Reshaping a minibinder for a prophage protein

The surface covered by this binder is a stretch of loops, with an exposed tryptophan on a strand among them and a helix at one end. It belongs to a bacterial protein, the putative kinase inhibitor of the DLP12 prophage.

The target sequence: MRSFVRGMLLLAALALPEAGFAAEFSLTSPTIKDHSTIGNDHVFNGFGCAGQNVSPQLLWEHAPKDTKSFALTMYDPDAPTGSGWWHWVIFNIAPTVTSLPAGAGKSDSSSAPQGSIQSMTDFGQPGYGGPCPPSGDKPHRYIFTLYALKVDQLPLKPEASGAMVGYYLKQNALAKTSFTGMYGR

The starting binder, 69 residues long: MSKEEKELIGDLEMYMQMMKALARNFKELMKFFSKEEQKDIRKWFKEDYQELLKKFNKALKKLKKLQKQ

In silico complex, binder last:
Amino acid sequence: MRSFVRGMLLLAALALPEAGFAAEFSLTSPTIKDHSTIGNDHVFNGFGCAGQNVSPQLLWEHAPKDTKSFALTMYDPDAPTGSGWWHWVIFNIAPTVTSLPAGAGKSDSSSAPQGSIQSMTDFGQPGYGGPCPPSGDKPHRYIFTLYALKVDQLPLKPEASGAMVGYYLKQNALAKTSFTGMYGR
Amino acid sequence: MSKEEKELIGDLEMYMQMMKALARNFKELMKFFSKEEQKDIRKWFKEDYQELLKKFNKALKKLKKLQKQ
């Protein structure tokens, strides 16, 4: 035991990383900083909100090299449904794709990556639906999660719920990364 | 129409949509569970649905009070 601990300390000293050389799988948006307020361009148009309902531009880096596809979700855990609210679900994104432009979440999928599938949200239709929490609630968390998957396609159709897709994402993920936008009214 | 009235109307629409989403998701879940498991899921659904209905009724009561003024 003591000899093992002493050997581990020597190995740790030899293996200390240089500052700043480690890169992590990361997801960002130029218009939504992590834990910042989501701007009106991305807010829902309905339920008393008058946003533009445009999905944000998303960028990612340093995906695992064995990645066969990506999936992206936007999920509000604070919605008073007992099970949150799935705002956006898209999967089968090709592994060569490293970004989504603003507006990729149009309900007709006209700006989505070729071969990708947008599936059912809790709005009852595919495509991006922006924040509009109940008035007077404290700001809700809107979690954007990117999954790097070990399969090229999920065996799911557009009618699959966010929970169903989430189950398959968990089973097939090599890695995931997220950021959180905030919104309240 | 006042700002408060517009917000309450929006909240009513939202709670209705939340109740619809909860019911839709419940129907999907029922397809995958045994009869014994379904008893618990029905209980959870009923509880969550009733909480949404309480929020809806509270917002509706506030809206009616504003419209009487």

The binder laid its first helix across this surface, while its second reached the target's Pro80 and Thr81. Each mutant was built on the baseline, the best design up to that point. Every structure here, and every gain, loss or tie, was estimated by computation rather than measured.

The first mutant combined D11N, Y15R and K55I. The binder's Asp11 had hydrogen-bonded to the target's Ser135 and formed a salt bridge with its Arg185, while Tyr15 lay against the target's Pro134 and Lys55 against its Pro80. In simulations, the mutant was predicted to bind far less favorably than the baseline. It could not be placed reliably. Losing the salt bridge while adding a positive charge nearby may have hurt, though the replacements were not separated.

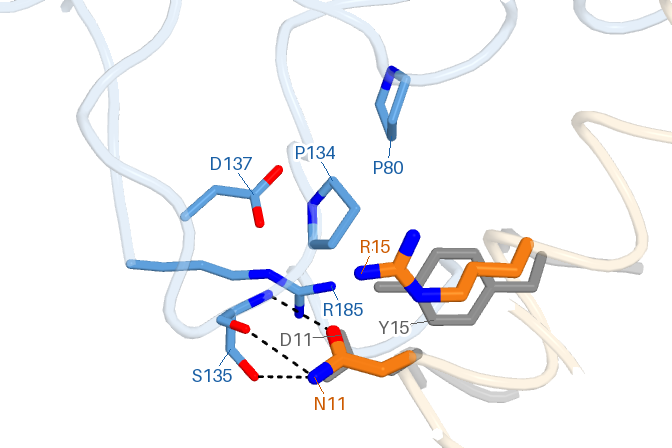
D11N and Y15R near the target's Pro80, Pro134, Ser135 and Arg185, with old side chains gray, new ones orange and target residues blue. Throughout, dashed lines are the polar contacts of just the one model drawn; the discussion ignores those that don't recur across predictions.

Next came M14G, A21G and E28Q, all in the first helix. Met14 had touched the target's Phe47, Pro133 and Pro134, Ala21 its Trp85 and Asp122, and Glu28 had hydrogen-bonded to its Ser161. The prediction left the baseline the better binder. Gln28 added a hydrogen bond to the target's Glu159 backbone, but the glycines only grazed the surface. Lost packing and a floppier helix were the likely costs.

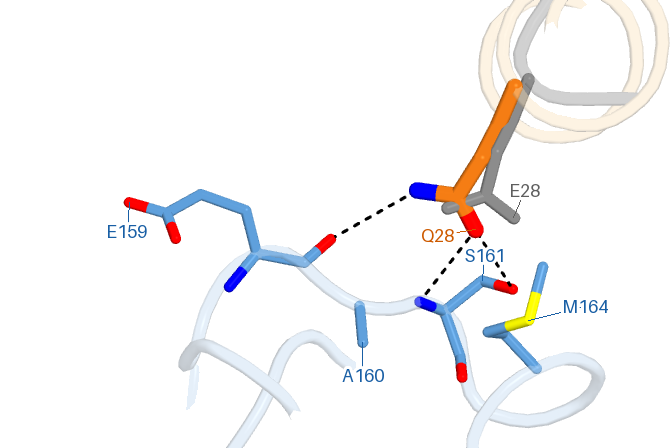
E28Q beside the target's Glu159, Ala160, Ser161 and Met164.

Q17W was then paired with L22Q. Gln17 had rested on the target's Phe47 and Trp85 and hydrogen-bonded to its Phe123 backbone, while Leu22 only brushed its Thr81 and Ser83. Predicted affinity held about steady, so the baseline stayed. Trp17 touched the target's Phe47 and Phe123 without the hydrogen bond, and Gln22 gained one to its Thr81 backbone. Loss and gain may have canceled.

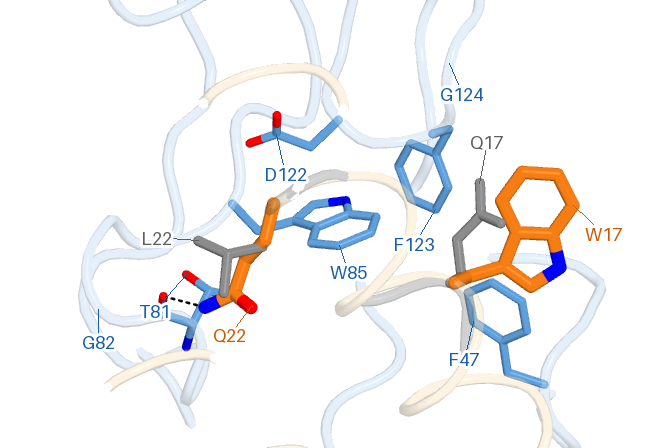
Q17W and L22Q among the target's Phe47, Thr81, Trp85 and Phe123.

W44D changed a second-helix tryptophan that had no lasting contact with the target. With it in place, predicted binding was stronger, and this mutant became the baseline. Asp44 made no lasting contact either, so the contacts did not explain the gain.

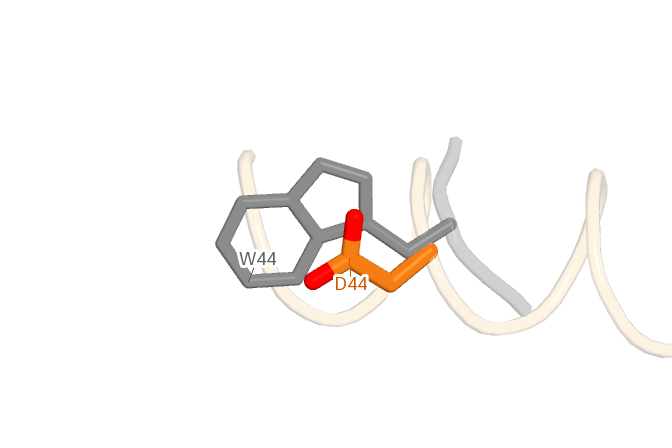
W44D, with no target residue near enough to be drawn.

N25D and E28L followed. Asn25 had hydrogen-bonded to the target's Asp122, and Glu28 had bonded to its Ser161 and touched its Met164. The mutant was computed to bind far less favorably. Asp25 put a negative charge beside the target's Asp122, and Leu28 hardly reached its Ser161. Repulsion and lost hydrogen bonds probably both contributed.

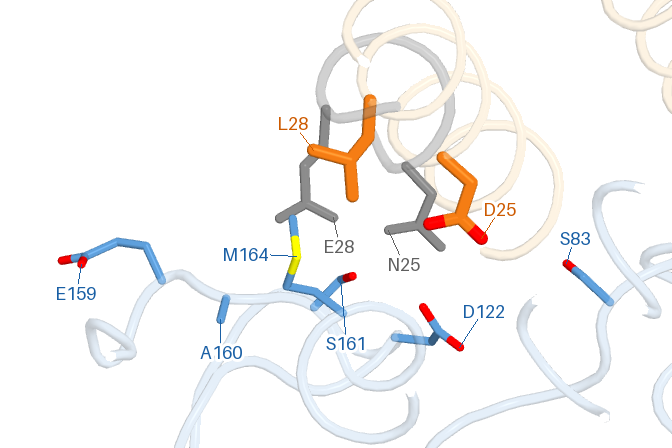
N25D and E28L near the target's Asp122, Ser161 and Met164.

Another mutant carried D11L, M14V and L52W. Asp11 had held the target's Ser135 and Arg185, Met14 its Phe47, Pro133 and Pro134, and Leu52 its Pro80 and Thr81. The baseline was predicted to remain much the better binder. No dependable arrangement emerged. Leucine cannot make aspartate's polar bonds, but the shorter valine or bulky tryptophan could also have been responsible.

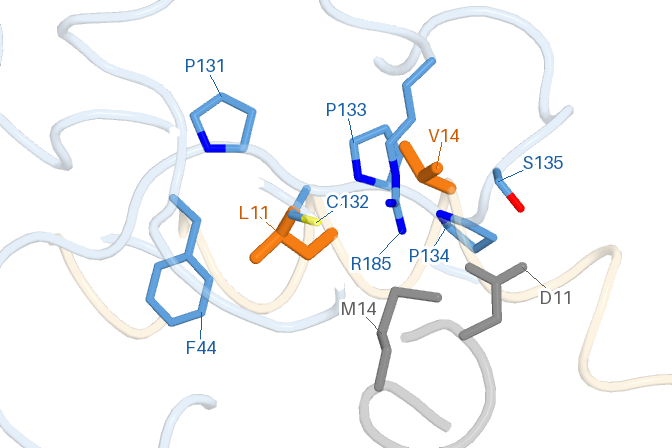
D11L and M14V, laid onto the earlier design's pose, near the target's Pro133, Pro134, Ser135 and Arg185.

The binder was then modified through R24Y, E28Q and E51K. Arg24 had hydrogen-bonded to the target's Asp122 backbone and Glu28 to its Ser161, while Glu51 had no regular partner. Predicted affinity rose, and all three were carried forward. Tyr24 lay against the target's Met120 and Ser161, both Tyr24 and Gln28 bonded to its Glu159 backbone, and Lys51 stayed clear. A fuller grip on this loop plausibly helped, although no replacement could take sole credit.

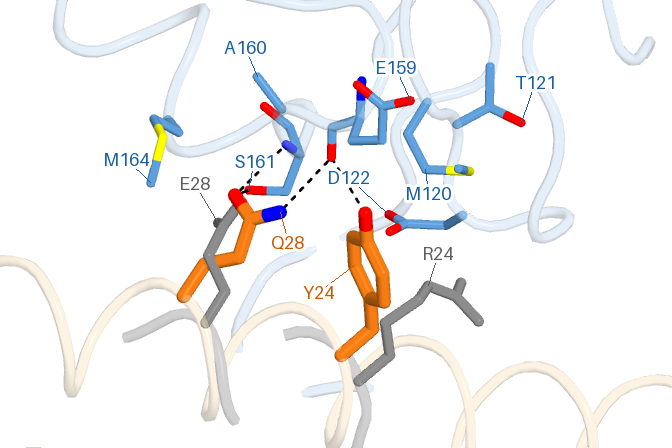
R24Y and E28Q near the target's Met120, Asp122, Glu159 and Ser161.

M14I and Q17W came next. Met14 had touched the target's Phe47 and its Cys132 to Pro134, and Gln17 sat among its Phe47, Trp85 and Phe123, bonding to the backbone of its Asp122 and Phe123. With both in place, modelled binding was far weaker. Ile14 lost the target's Pro133, Trp17 lost Trp85 and the hydrogen bonds, and the binder's distant Gln28 lost its backbone bonds. The helix may have shifted. Q17W had earlier been part of a tie, so the isoleucine or the changed context probably mattered.

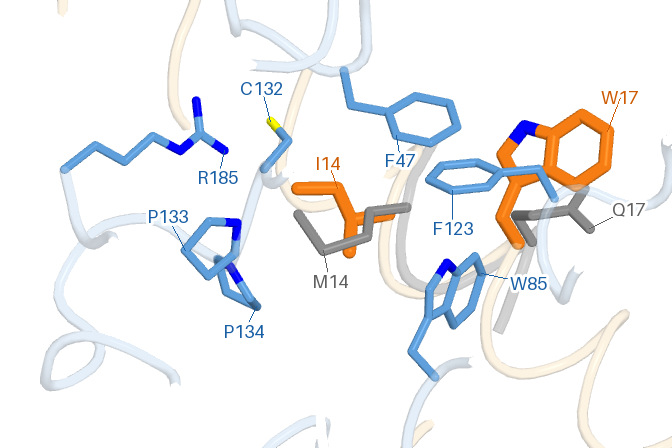
M14I and Q17W among the target's Phe47, Trp85, Phe123 and Pro133.

Then came A23E and Q28Y. Ala23 had no regular contact, whereas Gln28 had hydrogen-bonded to the target's Glu159 and Ser161. In simulations this mutant was predicted to bind more favorably, and it became the baseline. Glu23 stayed off the target, and Tyr28 spread over the target's Ala160, Ser161 and Met164. Packing may have compensated for the hydrogen bonds, or Glu23 may have helped indirectly.

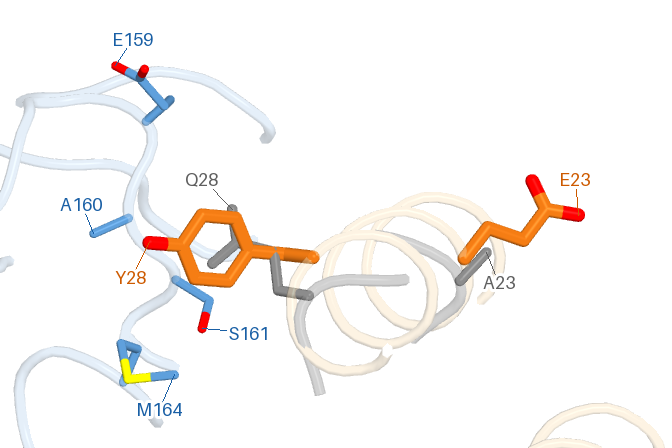
A23E and Q28Y, with the target's Glu159, Ala160, Ser161 and Met164.

M18G was combined with Y28Q. Met18 had pressed against the target's Pro80, Thr81 and Trp85, and Tyr28 against its Ala160, Ser161 and Met164. The baseline was predicted to be outperformed, and this mutant replaced it. Gln28 recovered its backbone hydrogen bonds. Gly18 scarcely met the target, but the binder's Met14 now reached the target's Pro80 and Trp85, and its Tyr15 also reached Pro80. Removing a side chain may have let its neighbors settle closer.

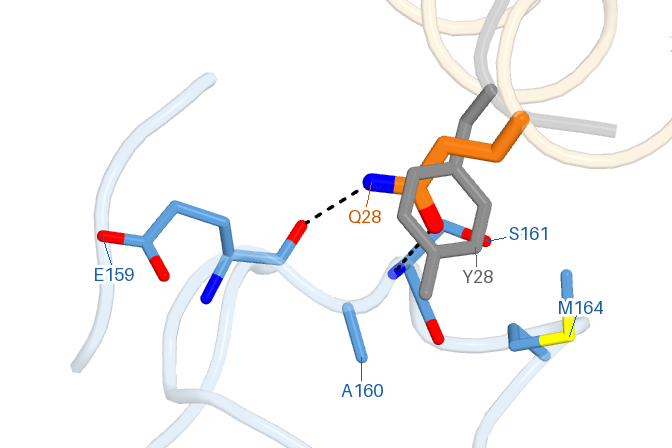
Y28Q beside the target's Glu159, Ala160, Ser161 and Met164.

Y15Q alone replaced the ring lying against the target's Pro80. Predicted affinity fell sharply. Gln15 found no lasting partner, and the binder's Asp11 lost its hydrogen bonds to the target's Ser135. Aromatic rings stack well against proline, and this one apparently steadied that end of the helix.

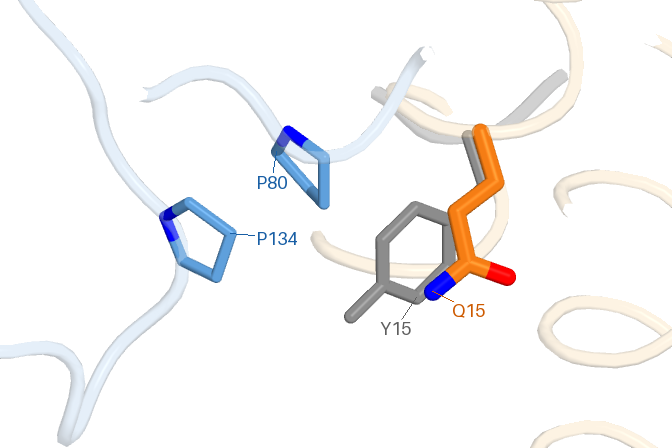
Y15Q near the target's Pro80 and Pro134.

Y24K, Q28K and F32M were made together. Tyr24 and Gln28 had held the target's loop from Glu159 to Ser161, and Phe32 had nestled against Met164, Tyr167 and Tyr168 on the target's helix. With these in place, predicted binding was far weaker. The complex had no trustworthy geometry. Trading two rings and an amide for flexible chains probably removed too much shape complementarity.

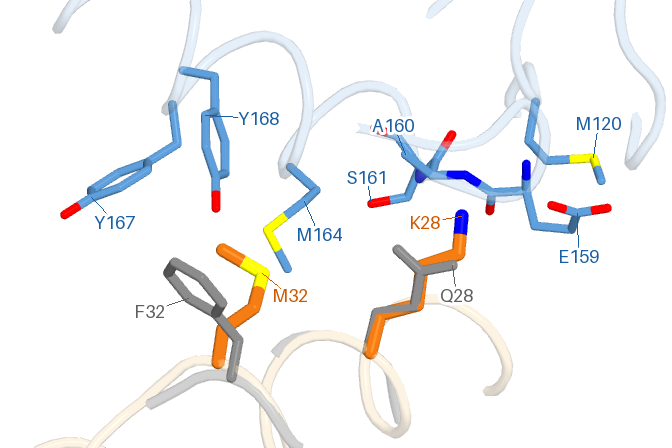
Q28K and F32M, laid onto the earlier design's pose, near the target's Glu159, Ser161, Met164, Tyr167 and Tyr168.

Q28R, by itself, replaced the glutamine bonded to the target's Glu159 and Ser161 backbone. The mutant was predicted to bind less favorably than the baseline. Arg28 touched only the target's Met164, while the binder's Phe32 and Phe33 lost the target's Tyr168 and Tyr167, respectively. The long, charged chain seemed to fit poorly and disturb the neighboring rings.

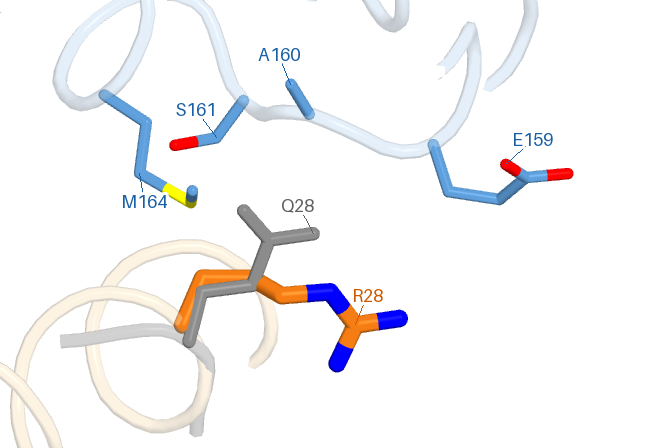
Q28R beside the target's Glu159, Ser161 and Met164.

G18L put a side chain where glycine had just skimmed the target's Thr81 and Trp85. The baseline was expected to remain the better binder. Leu18 touched both, along with the target's Pro80, but the binder's Met14 lost Pro80. This supported the idea that bulk here crowds out a neighbor: extra contact at one position need not improve the whole interface.

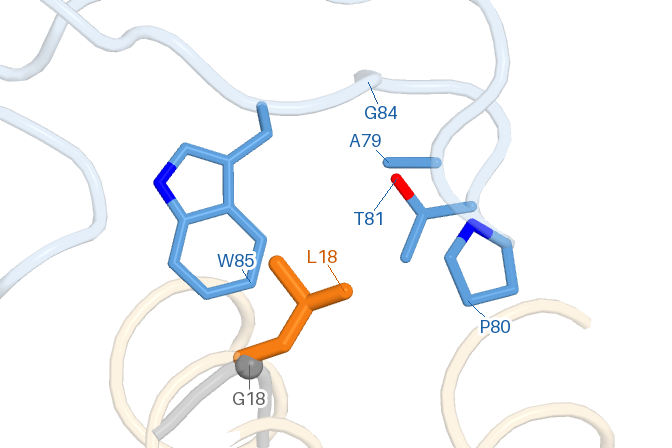
G18L among the target's Pro80, Thr81 and Trp85.

The binder was also modified through A21T and Q28F. Ala21 had rested on the target's Asp122, and Gln28 had bonded to its Glu159 and Ser161. Computed affinity fell steeply. Thr21 gained a hydrogen bond to the target's Asp122 backbone while the binder's Gln17 lost its own. Phe28 touched the target's Ala160 and Met164 without hydrogen bonding. Since tyrosine had been tolerated there, a ring alone seemed an incomplete explanation, and the branched threonine may have crowded the helix.

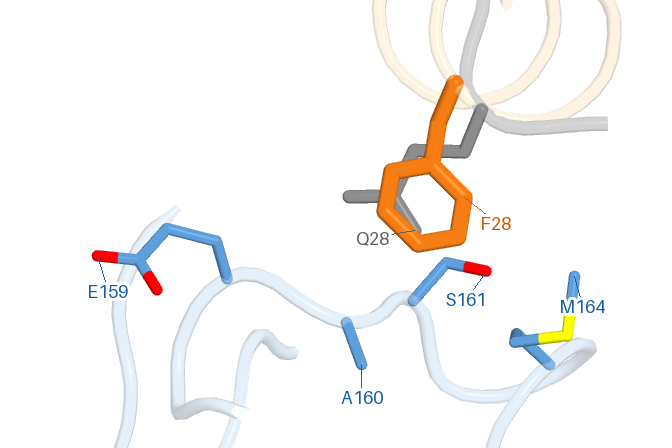
Q28F beside the target's Glu159, Ala160, Ser161 and Met164.

G10V, Q28V and F32W followed. Gly10 had lightly brushed the target's Phe47 and Gly48, Gln28 had bonded to its Glu159 and Ser161, and Phe32 had fitted against its helix. With these in place, predicted binding was far weaker. No reliable placement was found. Added bulk at positions 10 and 32 and lost hydrogen bonds at 28 were all possible causes.

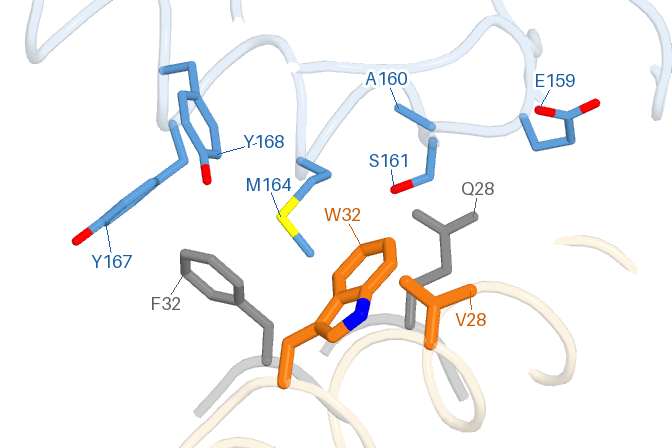
Q28V and F32W, laid onto the earlier design's pose, near the target's Ser161, Met164, Tyr167 and Tyr168.

L22H, Q28R and F33H made another mutant. Leu22 had grazed the target's Thr81 and Ser83, Gln28 had bonded to its Glu159 and Ser161, and Phe33, just past the first helix, had touched its Tyr167. In the modelled complex, the mutant was predicted to bind far less favorably. His22 bonded to the target's Thr81 backbone and Arg28 to its Glu159 backbone, but His33 lost contact, and the binder's Phe32 and Tyr15 lost their tyrosine and proline partners. The new bonds apparently could not repay the lost aromatic packing.

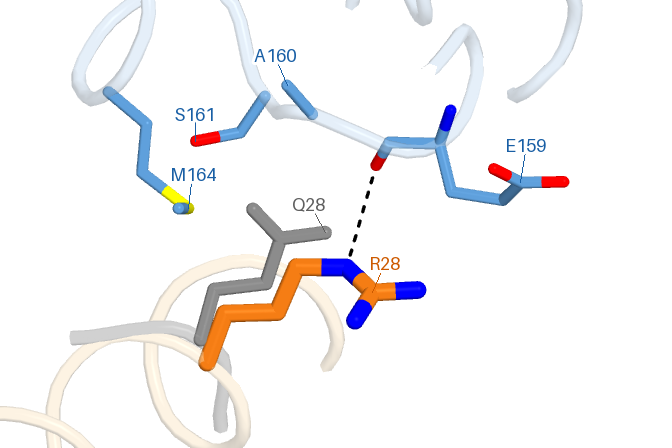
Q28R with the target's Glu159, Ala160, Ser161 and Met164.

The best design overall was therefore the one reached through M18G and Y28Q. It differed from the start by M18G, A23E, R24Y, E28Q, W44D and E51K, and was predicted to bind far better, with a confidently modelled interface.

Its sequence: MSKEEKELIGDLEMYMQGMKALEYNFKQLMKFFSKEEQKDIRKDFKEDYQKLLKKFNKALKKLKKLQKQ

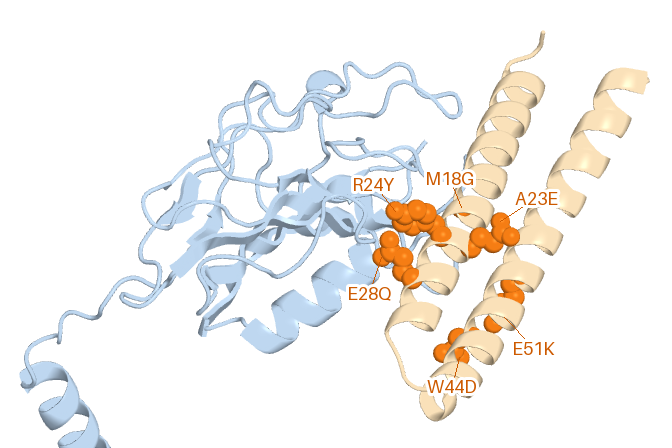
The final complex, with the target pale blue, the binder pale orange and side chains that differ from the start as orange spheres.

The predictions favored a first helix anchored along its length. At one end, that meant the binder's Asp11 facing the target's Ser135 and Arg185, Met14 reaching among its Phe47, Pro80, Trp85 and Pro134, and Tyr15 against its Pro80. In the middle, they favored Gln17 bonded to the target's backbone and small residues at binder positions 18 and 21. At the other end, Tyr24 and Gln28 held the target's Glu159 to Ser161 loop, with tyrosine also workable at 28, while Phe32 and Phe33 met the tyrosines of the target's helix. In the second helix, aspartate was preferred to tryptophan at 44, for reasons the contacts did not reveal.

Single replacements argued most directly against glutamine at binder position 15, leucine at 18 and arginine at 28. Combined mutants also cautioned against a negative charge beside the target's Asp122, giving up the salt bridge to its Arg185, or disturbing the aromatic contacts with its helix.